# Tuning a nanobody against mRNA interferase RelE/StbE

The target is the mRNA interferase RelE/StbE from Bacteroidota.

Target sequence: MEIRINKTFLKELAKIPRGQRKKVETFLFDHLQEYNHLFDIPGLKKLQGYKNYYRLRFGNYRAGIRYENNTIYFERLLHRKDMYKFYP

Starting nanobody (numbered sequentially, not by an antibody scheme): QVQLQESGGGLVQPGGSLRLSCAASGTSISDLAMGWYRQAPGKERELVASILLNDSARYAESVEGRFTISRDNVKNTLYLQMNSLKPEDTAMYYCRDIVYSSWGQGTQVTVSS

Modelled complex:
């Protein structure tokens, strides 16, 4: 499984509170490469009404994810109240 | 797409210092989020330090206060300054870019009297 992280996602990561930021960083730098398949990722859920779109929960924040061609794309990192309004 | 090459490893006495370099090509390092990892024989690879687009840095507890991650956008190079080295720091050190999931081939650091 290949991994891509969008520049927008990284800019958003730098702006969230330190506690949630630590959790996201630990996941991206330490844990993400350990998973061989998309659905091995704990807490991954499909976005209702969309093909190939998922989210991960990090406290009050959500990572917006697109999956296609064996590649996971981290596209957005939004507060839960904004996630389903602006993503995809 | 991104090529990474580490250098600066070597043999050093306890208490010594080394600076590791990771030369990047294929894209500007200013667009990347990067980290240094290490792997000692028989152990799992561990994150040592990471740096985000805004130069926010984080460190493993075992190296905090001794190691400093930085980058030079002109030379397109990531650095790890390692001070007060201990035998426990002996490992192969790798740089990594998480935007494209690229790895260097590693540089050996050996801390021994």
């Amino acid at each position: 499984m290949e991994i891509r992280i969008n520049k927008t996602f990284l800019k958003e990561l730098a702006k969230i509170p330190r506690g949630q930021r630590k959790k996201v960083e630990t996941f991206l730098f330490d844990h993400l490469q350990e998973y061989n398949h998309l659905f091995d990722i704990p807490g991954l859920k499909k976005l209702q009404g969309y093909k190939n779109y998922y989210r991960l929960r990090f406290g009050n924040y959500r990572a917006g994810i697109r999956y296609e061609n064996n590649t996971i794309y981290f596209e957005r990192l939004l507060h839960r109240k904004d996630m389903y309004k602006f993503y995809p | 797409q991104v090529q990474l090459q580490e250098s600066g490893g070597g043999l050093v006495q306890p208490g010594g210092s080394l600076r590791l370099s990771c030369a990047a090509s294929g894209t500007s390092i200013s667009d990347l989020a990067m980290g240094w990892y290490r792997q000692a024989p028989g152990k799992e690879r561990e994150l040592v330090a990471s740096i985000l687009l805004n130069d926010s840095a984080r460190y493993a507890e075992s190296v905090e206060g001794r190691f400093t991650i930085s980058r030079d956008n002109v030379k397109n190079t990531l650095y790890l300054q390692m001070n007060s080295l201990k035998p426990e720091d002996t490992a192969m050190y790798y740089c990594r870019d998480i935007v494209y999931s690229s790895w260097g081939q590693g540089t050996q650091v050996t801390v021994s009297s």

Every structure and effect on binding described here is a computed prediction, presumably a reasonable guess but not a measurement.

## 1. S101R

Does S101R compromise binding relative to the starting design?

Prediction: Yes, it compromises modelled binding. Binder S101, in CDR3, only grazes target I3. With arginine there, the nanobody cannot be placed reliably, so no new contacts explain the loss. A long side chain may be hard to accommodate. The starting design remains the current lead.

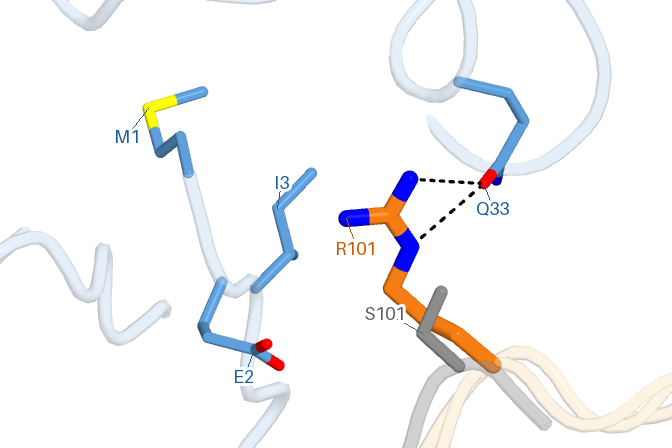
S101R near target M1, E2, I3 and Q33, with the old side chain gray, the new one orange and target residues blue. Only one of the repeated predictions is pictured each time, with dashes for its possible hydrogen bonds; only those that persist from model to model count as bonds in the text.

## 2. I98V

Is the I98V candidate going to bind the target worse?

Prediction: Yes, it is expected to bind worse. Binder I98, in CDR3, rests against a hydrophobic patch made of target I5, L28 and F29. Valine, one carbon smaller, keeps I5 and F29 but no longer reaches L28, which probably leaves the patch less well filled.

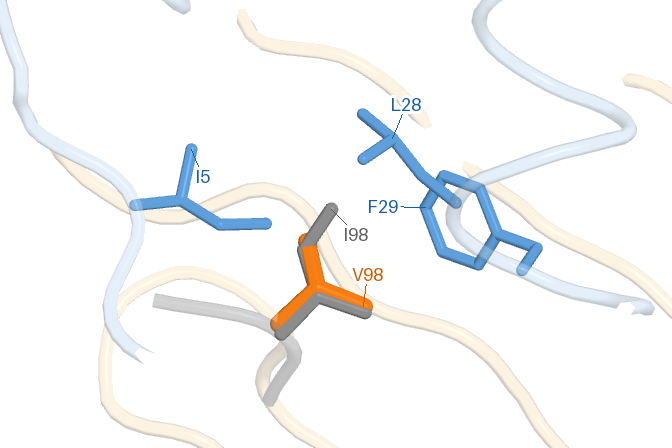
I98V beside target I5, L28 and F29.

## 3. L52N/A57T/I98V

How would you characterise the effect of L52N/A57T/I98V on binding?

Prediction: Very unfavourable: computed binding suffers badly. In the current lead, binder L52 lies against target L13 and E25, binder A57 has no lasting contact, and binder I98 covers the hydrophobic patch. The candidate has no dependable bound arrangement. Making position 52 polar may add to the cost of I98V, but neither CDR2 swap is tested alone.

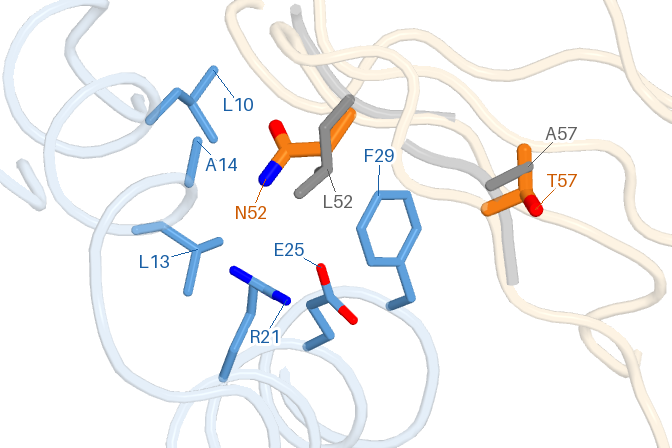
L52N and A57T with target L10, L13, A14, R21, E25 and F29.

## 4. Y100E

Does Y100E make this binder stickier to the target?

Prediction: No, it is predicted to be far less sticky. Binder Y100 leans on target R4, and aromatic rings pair well with arginine's flat, charged end. Glutamate might seem a natural salt-bridge partner, yet no convincing complex emerges. The ring's broad surface may matter more than an opposite charge.

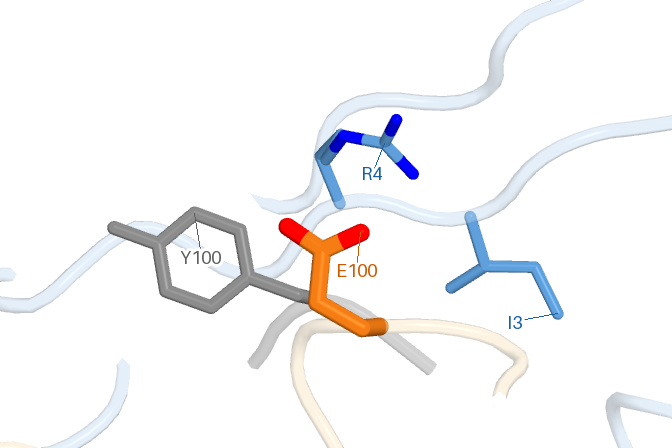
Y100E laid onto the earlier design's pose, with target I3 and R4.

## 5. S50I

Does S50I bring about stronger binding than that of the current lead?

Prediction: No, modelled binding weakens sharply. Binder S50, in CDR2, touches target F29. A hydrophobic partner for that ring sounds attractive, but the isoleucine candidate finds no reliable position on the target. Its branch close to the backbone may fit poorly, or the site may need a polar group.

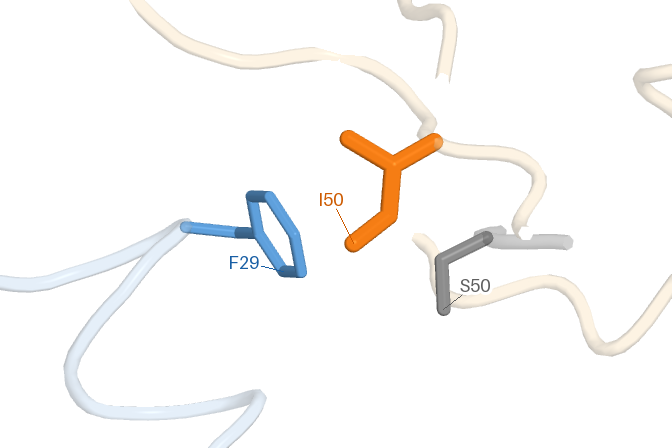
S50I next to target F29.

## 6. S50N

Does S50N compromise binding relative to the current lead?

Prediction: No, it is a predicted improvement. Binder N50 keeps serine's contact with target F29 and adds a hydrogen bond to target E25, while binder R58 gains a salt bridge with target D30. The amide plausibly offers both the reach that serine lacks and the polarity that isoleucine lacks. S50N is carried forward.

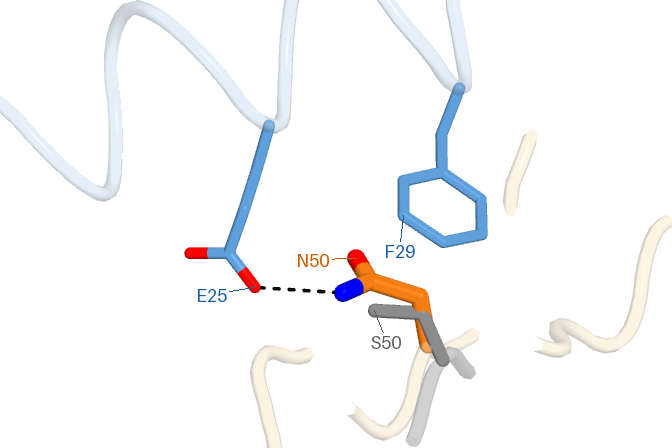
S50N with target E25 and F29.

## 7. R58N

Is the R58N candidate going to bind the target worse?

Prediction: Yes, weaker binding is expected. Binder R58 lies along target E25, hydrogen-bonds to its backbone and forms the salt bridge with target D30. The shorter, neutral asparagine merely brushes target K22 and E25. A new hydrogen bond from binder S101 to the backbone of target I3 apparently cannot compensate.

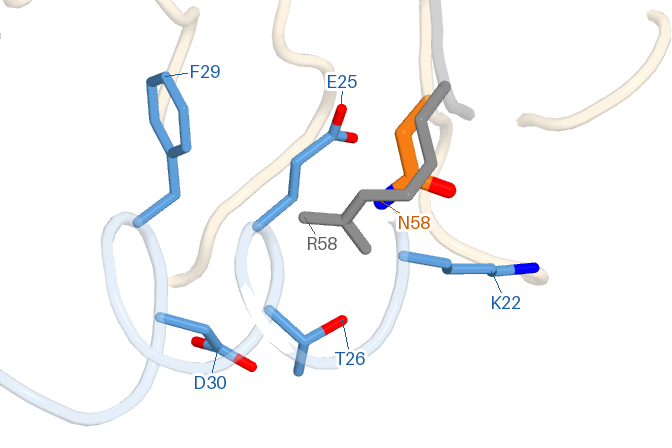
R58N among target K22, E25, T26, F29 and D30.

## 8. D55G

What effect does D55G have on binding to the target?

Prediction: Unfavourable: computed binding suffers. Neither aspartate nor glycine at binder position 55 touches the target consistently, so contacts do not explain this. Glycine allows more backbone freedom, which could alter the shape of CDR2. The current lead keeps D55.

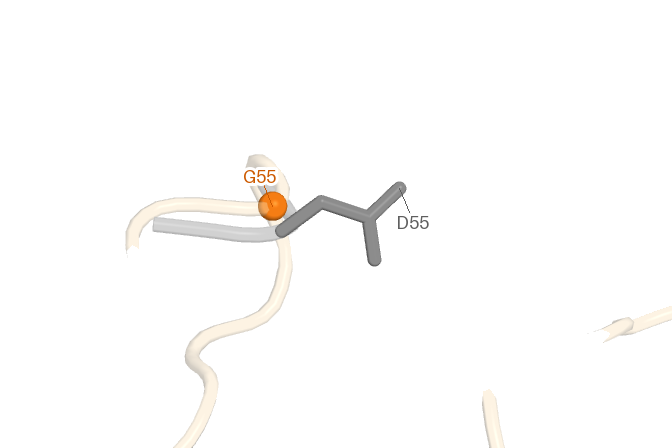
D55G, with no target residue close enough to draw.

## 9. I98V

With N50 in place, does I98V make the binder stickier?

Prediction: No, it is again modelled as less sticky. Valine retains target I5 and F29 and gives up L28, as in candidate 2. Binder N54 gains a hydrogen bond to the backbone of target A14, and binder R96 meets target Q33, but these gains seem not to repay the lost packing.

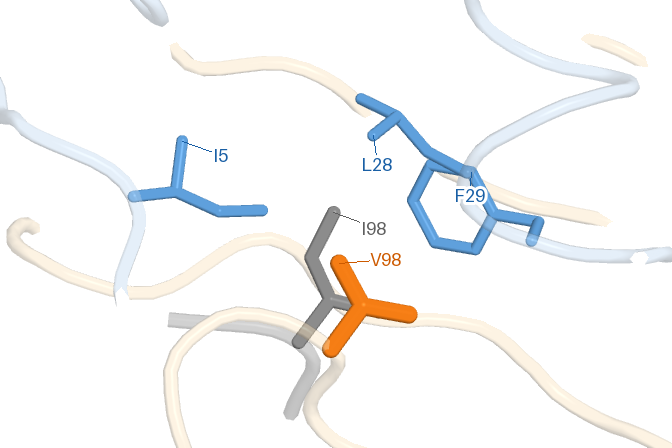
I98V against target I5, L28 and F29.

## 10. L53I/N54D/I98V

Does L53I/N54D/I98V bring about stronger binding than that of the current lead?

Prediction: No, predicted binding weakens. Binder I53 keeps leucine's contact with target L10 and adds target K11, while binder D54 touches target A14 just as asparagine does. Binder V98 again loses target L28, and binder R96 again meets target Q33. I98V could account for the decline, leaving the other swaps' effects unknown. None is kept.

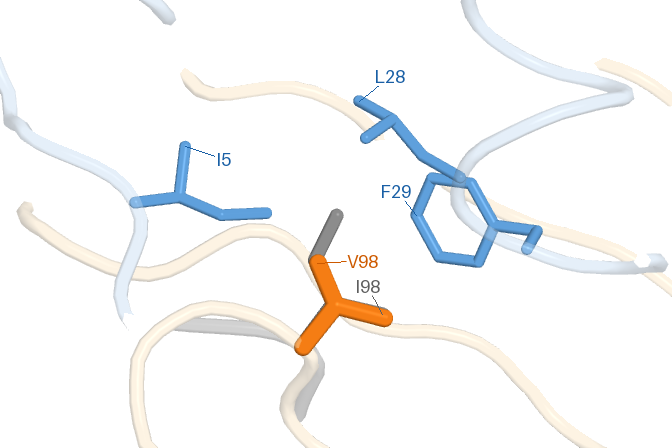
The I98V swap of this candidate, with target I5, L28 and F29.

## 11. A33L/L53I/I98V

Does A33L/L53I/I98V compromise binding relative to the current lead?

Prediction: No, modelled binding improves. Binder A33, in CDR1, touches only target L10, whereas leucine spans target L10, L13, L28 and F29. Binder residue 53 shifts from target L10 to K11, and binder V98 keeps only target F29. Binder N54 and R96 gain hydrogen bonds to the backbones of target A14 and F29 respectively, while binder L47 and R58 lose their hold on target D30.

Leucine plausibly fills hydrophobic space that alanine and valine leave open, though no candidate isolates A33L. All three swaps are carried forward.

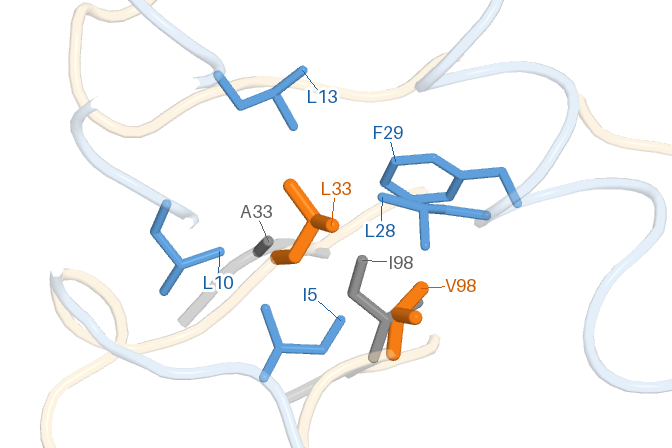
A33L and I98V with target I5, L10, L13, L28 and F29.

## 12. S28A

Is the S28A candidate going to bind the target worse?

Prediction: Yes, it is predicted to bind worse. Binder position 28 makes no stable target contact as either serine or alanine. Binder L33 loses target L28, so removing the hydroxyl may shift CDR1, but the contacts give no direct explanation.

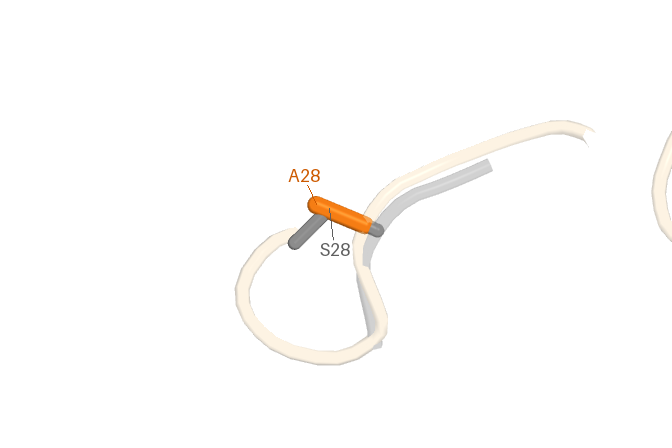
Binder S28A, with no target residue near enough to show.

## 13. S101W

How would you characterise the effect of S101W on binding?

Prediction: Very unfavourable: expected binding drops steeply. Where serine skims target I3, tryptophan presses against target I3, L32 and Q33. However, binder L33 loses target L28, and binder R96 loses its hydrogen bond to the backbone of target F29. Bulk here may disturb the central contacts, which would also fit the S101R result.

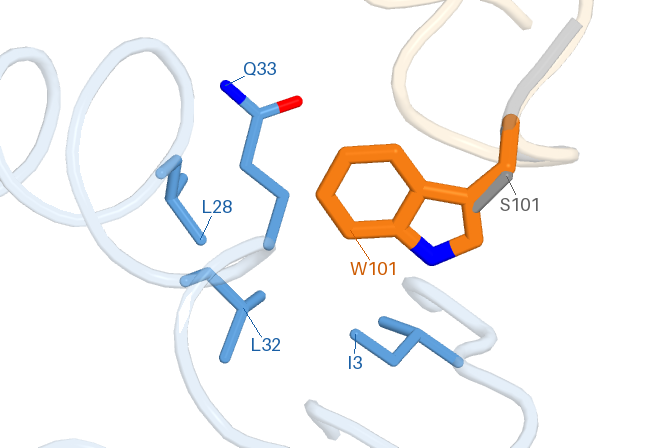
S101W with target I3, L28, L32 and Q33.

## 14. D55G

Now that the current lead includes A33L/L53I/I98V, does D55G make it stickier?

Prediction: Yes, it is computed to be stickier. Position 55 still has no steady contact, but binder I53 gains target L13, A14 and R21. In exchange, binder D31 loses its salt bridge with target K7, binder L33 loses target L28, and binder L47 loses target F29.

Glycine may let CDR2 settle differently, in a way that pays off only alongside the swaps adopted since candidate 8. D55G is carried forward.

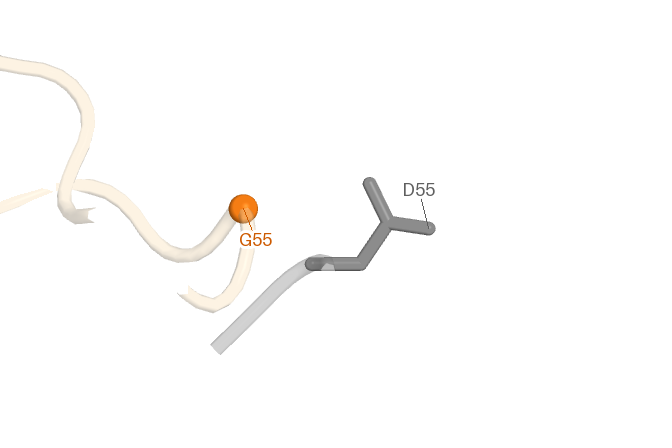
D55G, with no target residue within drawing range.

## 15. S28A

With G55 in place, does S28A bring about stronger binding?

Prediction: No, modelled binding roughly matches the current lead. Again, neither side chain engages the target steadily. The contact between binder L33 and target L28 that candidate 12 loses is already gone, which may be why the swap now costs little. The binder keeps S28.

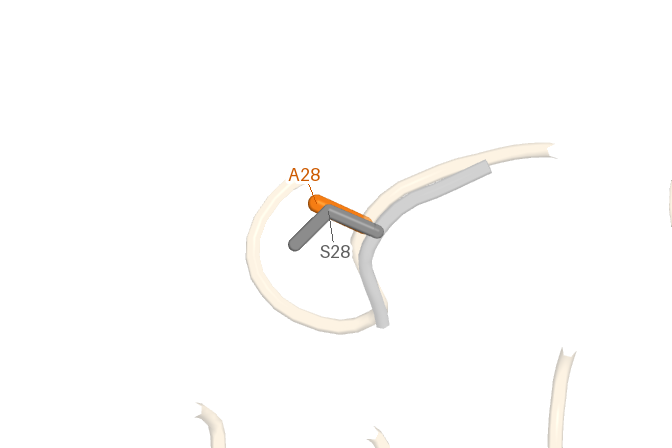
Binder S28A, with no target residue close enough to appear.

## 16. Y100P

Does Y100P compromise binding relative to the current lead?

Prediction: Yes, it severely compromises predicted binding. Proline removes the ring that rests on target R4, and the candidate cannot be positioned with confidence. Its rigidity might also disturb the neighbouring backbone hydrogen bond between binder V99 and target I5. Together with Y100E, this suggests that the tyrosine matters, and it stays.

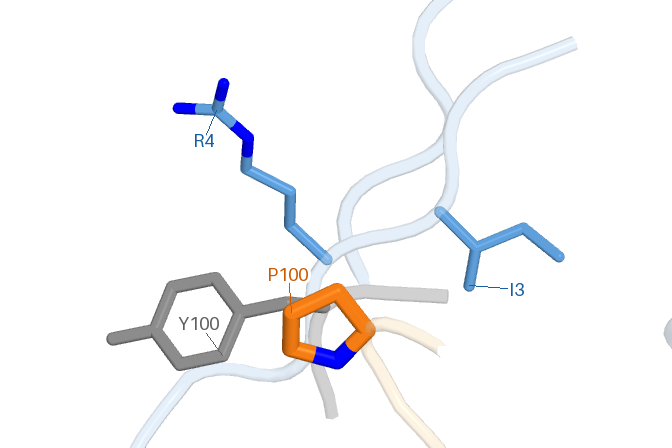
Y100P beside target I3 and R4.

## The final design and what the target wants

The best design overall is candidate 14, which carries A33L/S50N/L53I/D55G/I98V. It is predicted to bind far better than the start, with moderate confidence in the modelled interface.

Final sequence: QVQLQESGGGLVQPGGSLRLSCAASGTSISDLLMGWYRQAPGKERELVANILINGSARYAESVEGRFTISRDNVKNTLYLQMNSLKPEDTAMYYCRDVVYSSWGQGTQVTVSS

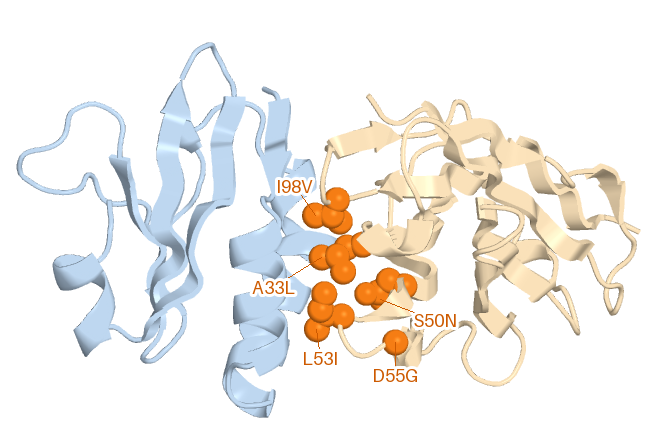
The whole final complex, with the target pale blue, the binder pale orange and the side chains that differ from the start as orange spheres.

The predictions favour hydrophobic cover for the target's helices. In the final model, binder L33 meets target L10 and F29, binder V98 meets target L28 and F29, and binder I53 spreads over target L13, A14, R21 and E25, with binder L52 also on E25. These choices appear interdependent: valine at 98 features in a gain only with A33L/L53I, and glycine at 55 helps only after those swaps.

Around this core, the predictions favour polar groups with enough reach. Binder position 50, against target F29, does best with asparagine, and position 58 with an arginine that pairs with target D30. Binder Y37 and R96 hydrogen-bond to the backbone of target F29, and binder V99 pairs backbone to backbone with target I5, though no swap tests these three.

Near the target's N-terminus, the predictions favour tyrosine at binder position 100, against target R4, and a small serine at 101. They argue against glutamate or proline at 100, bulky residues at 101, isoleucine at 50, a short neutral side chain at 58, and trimming I98 on its own.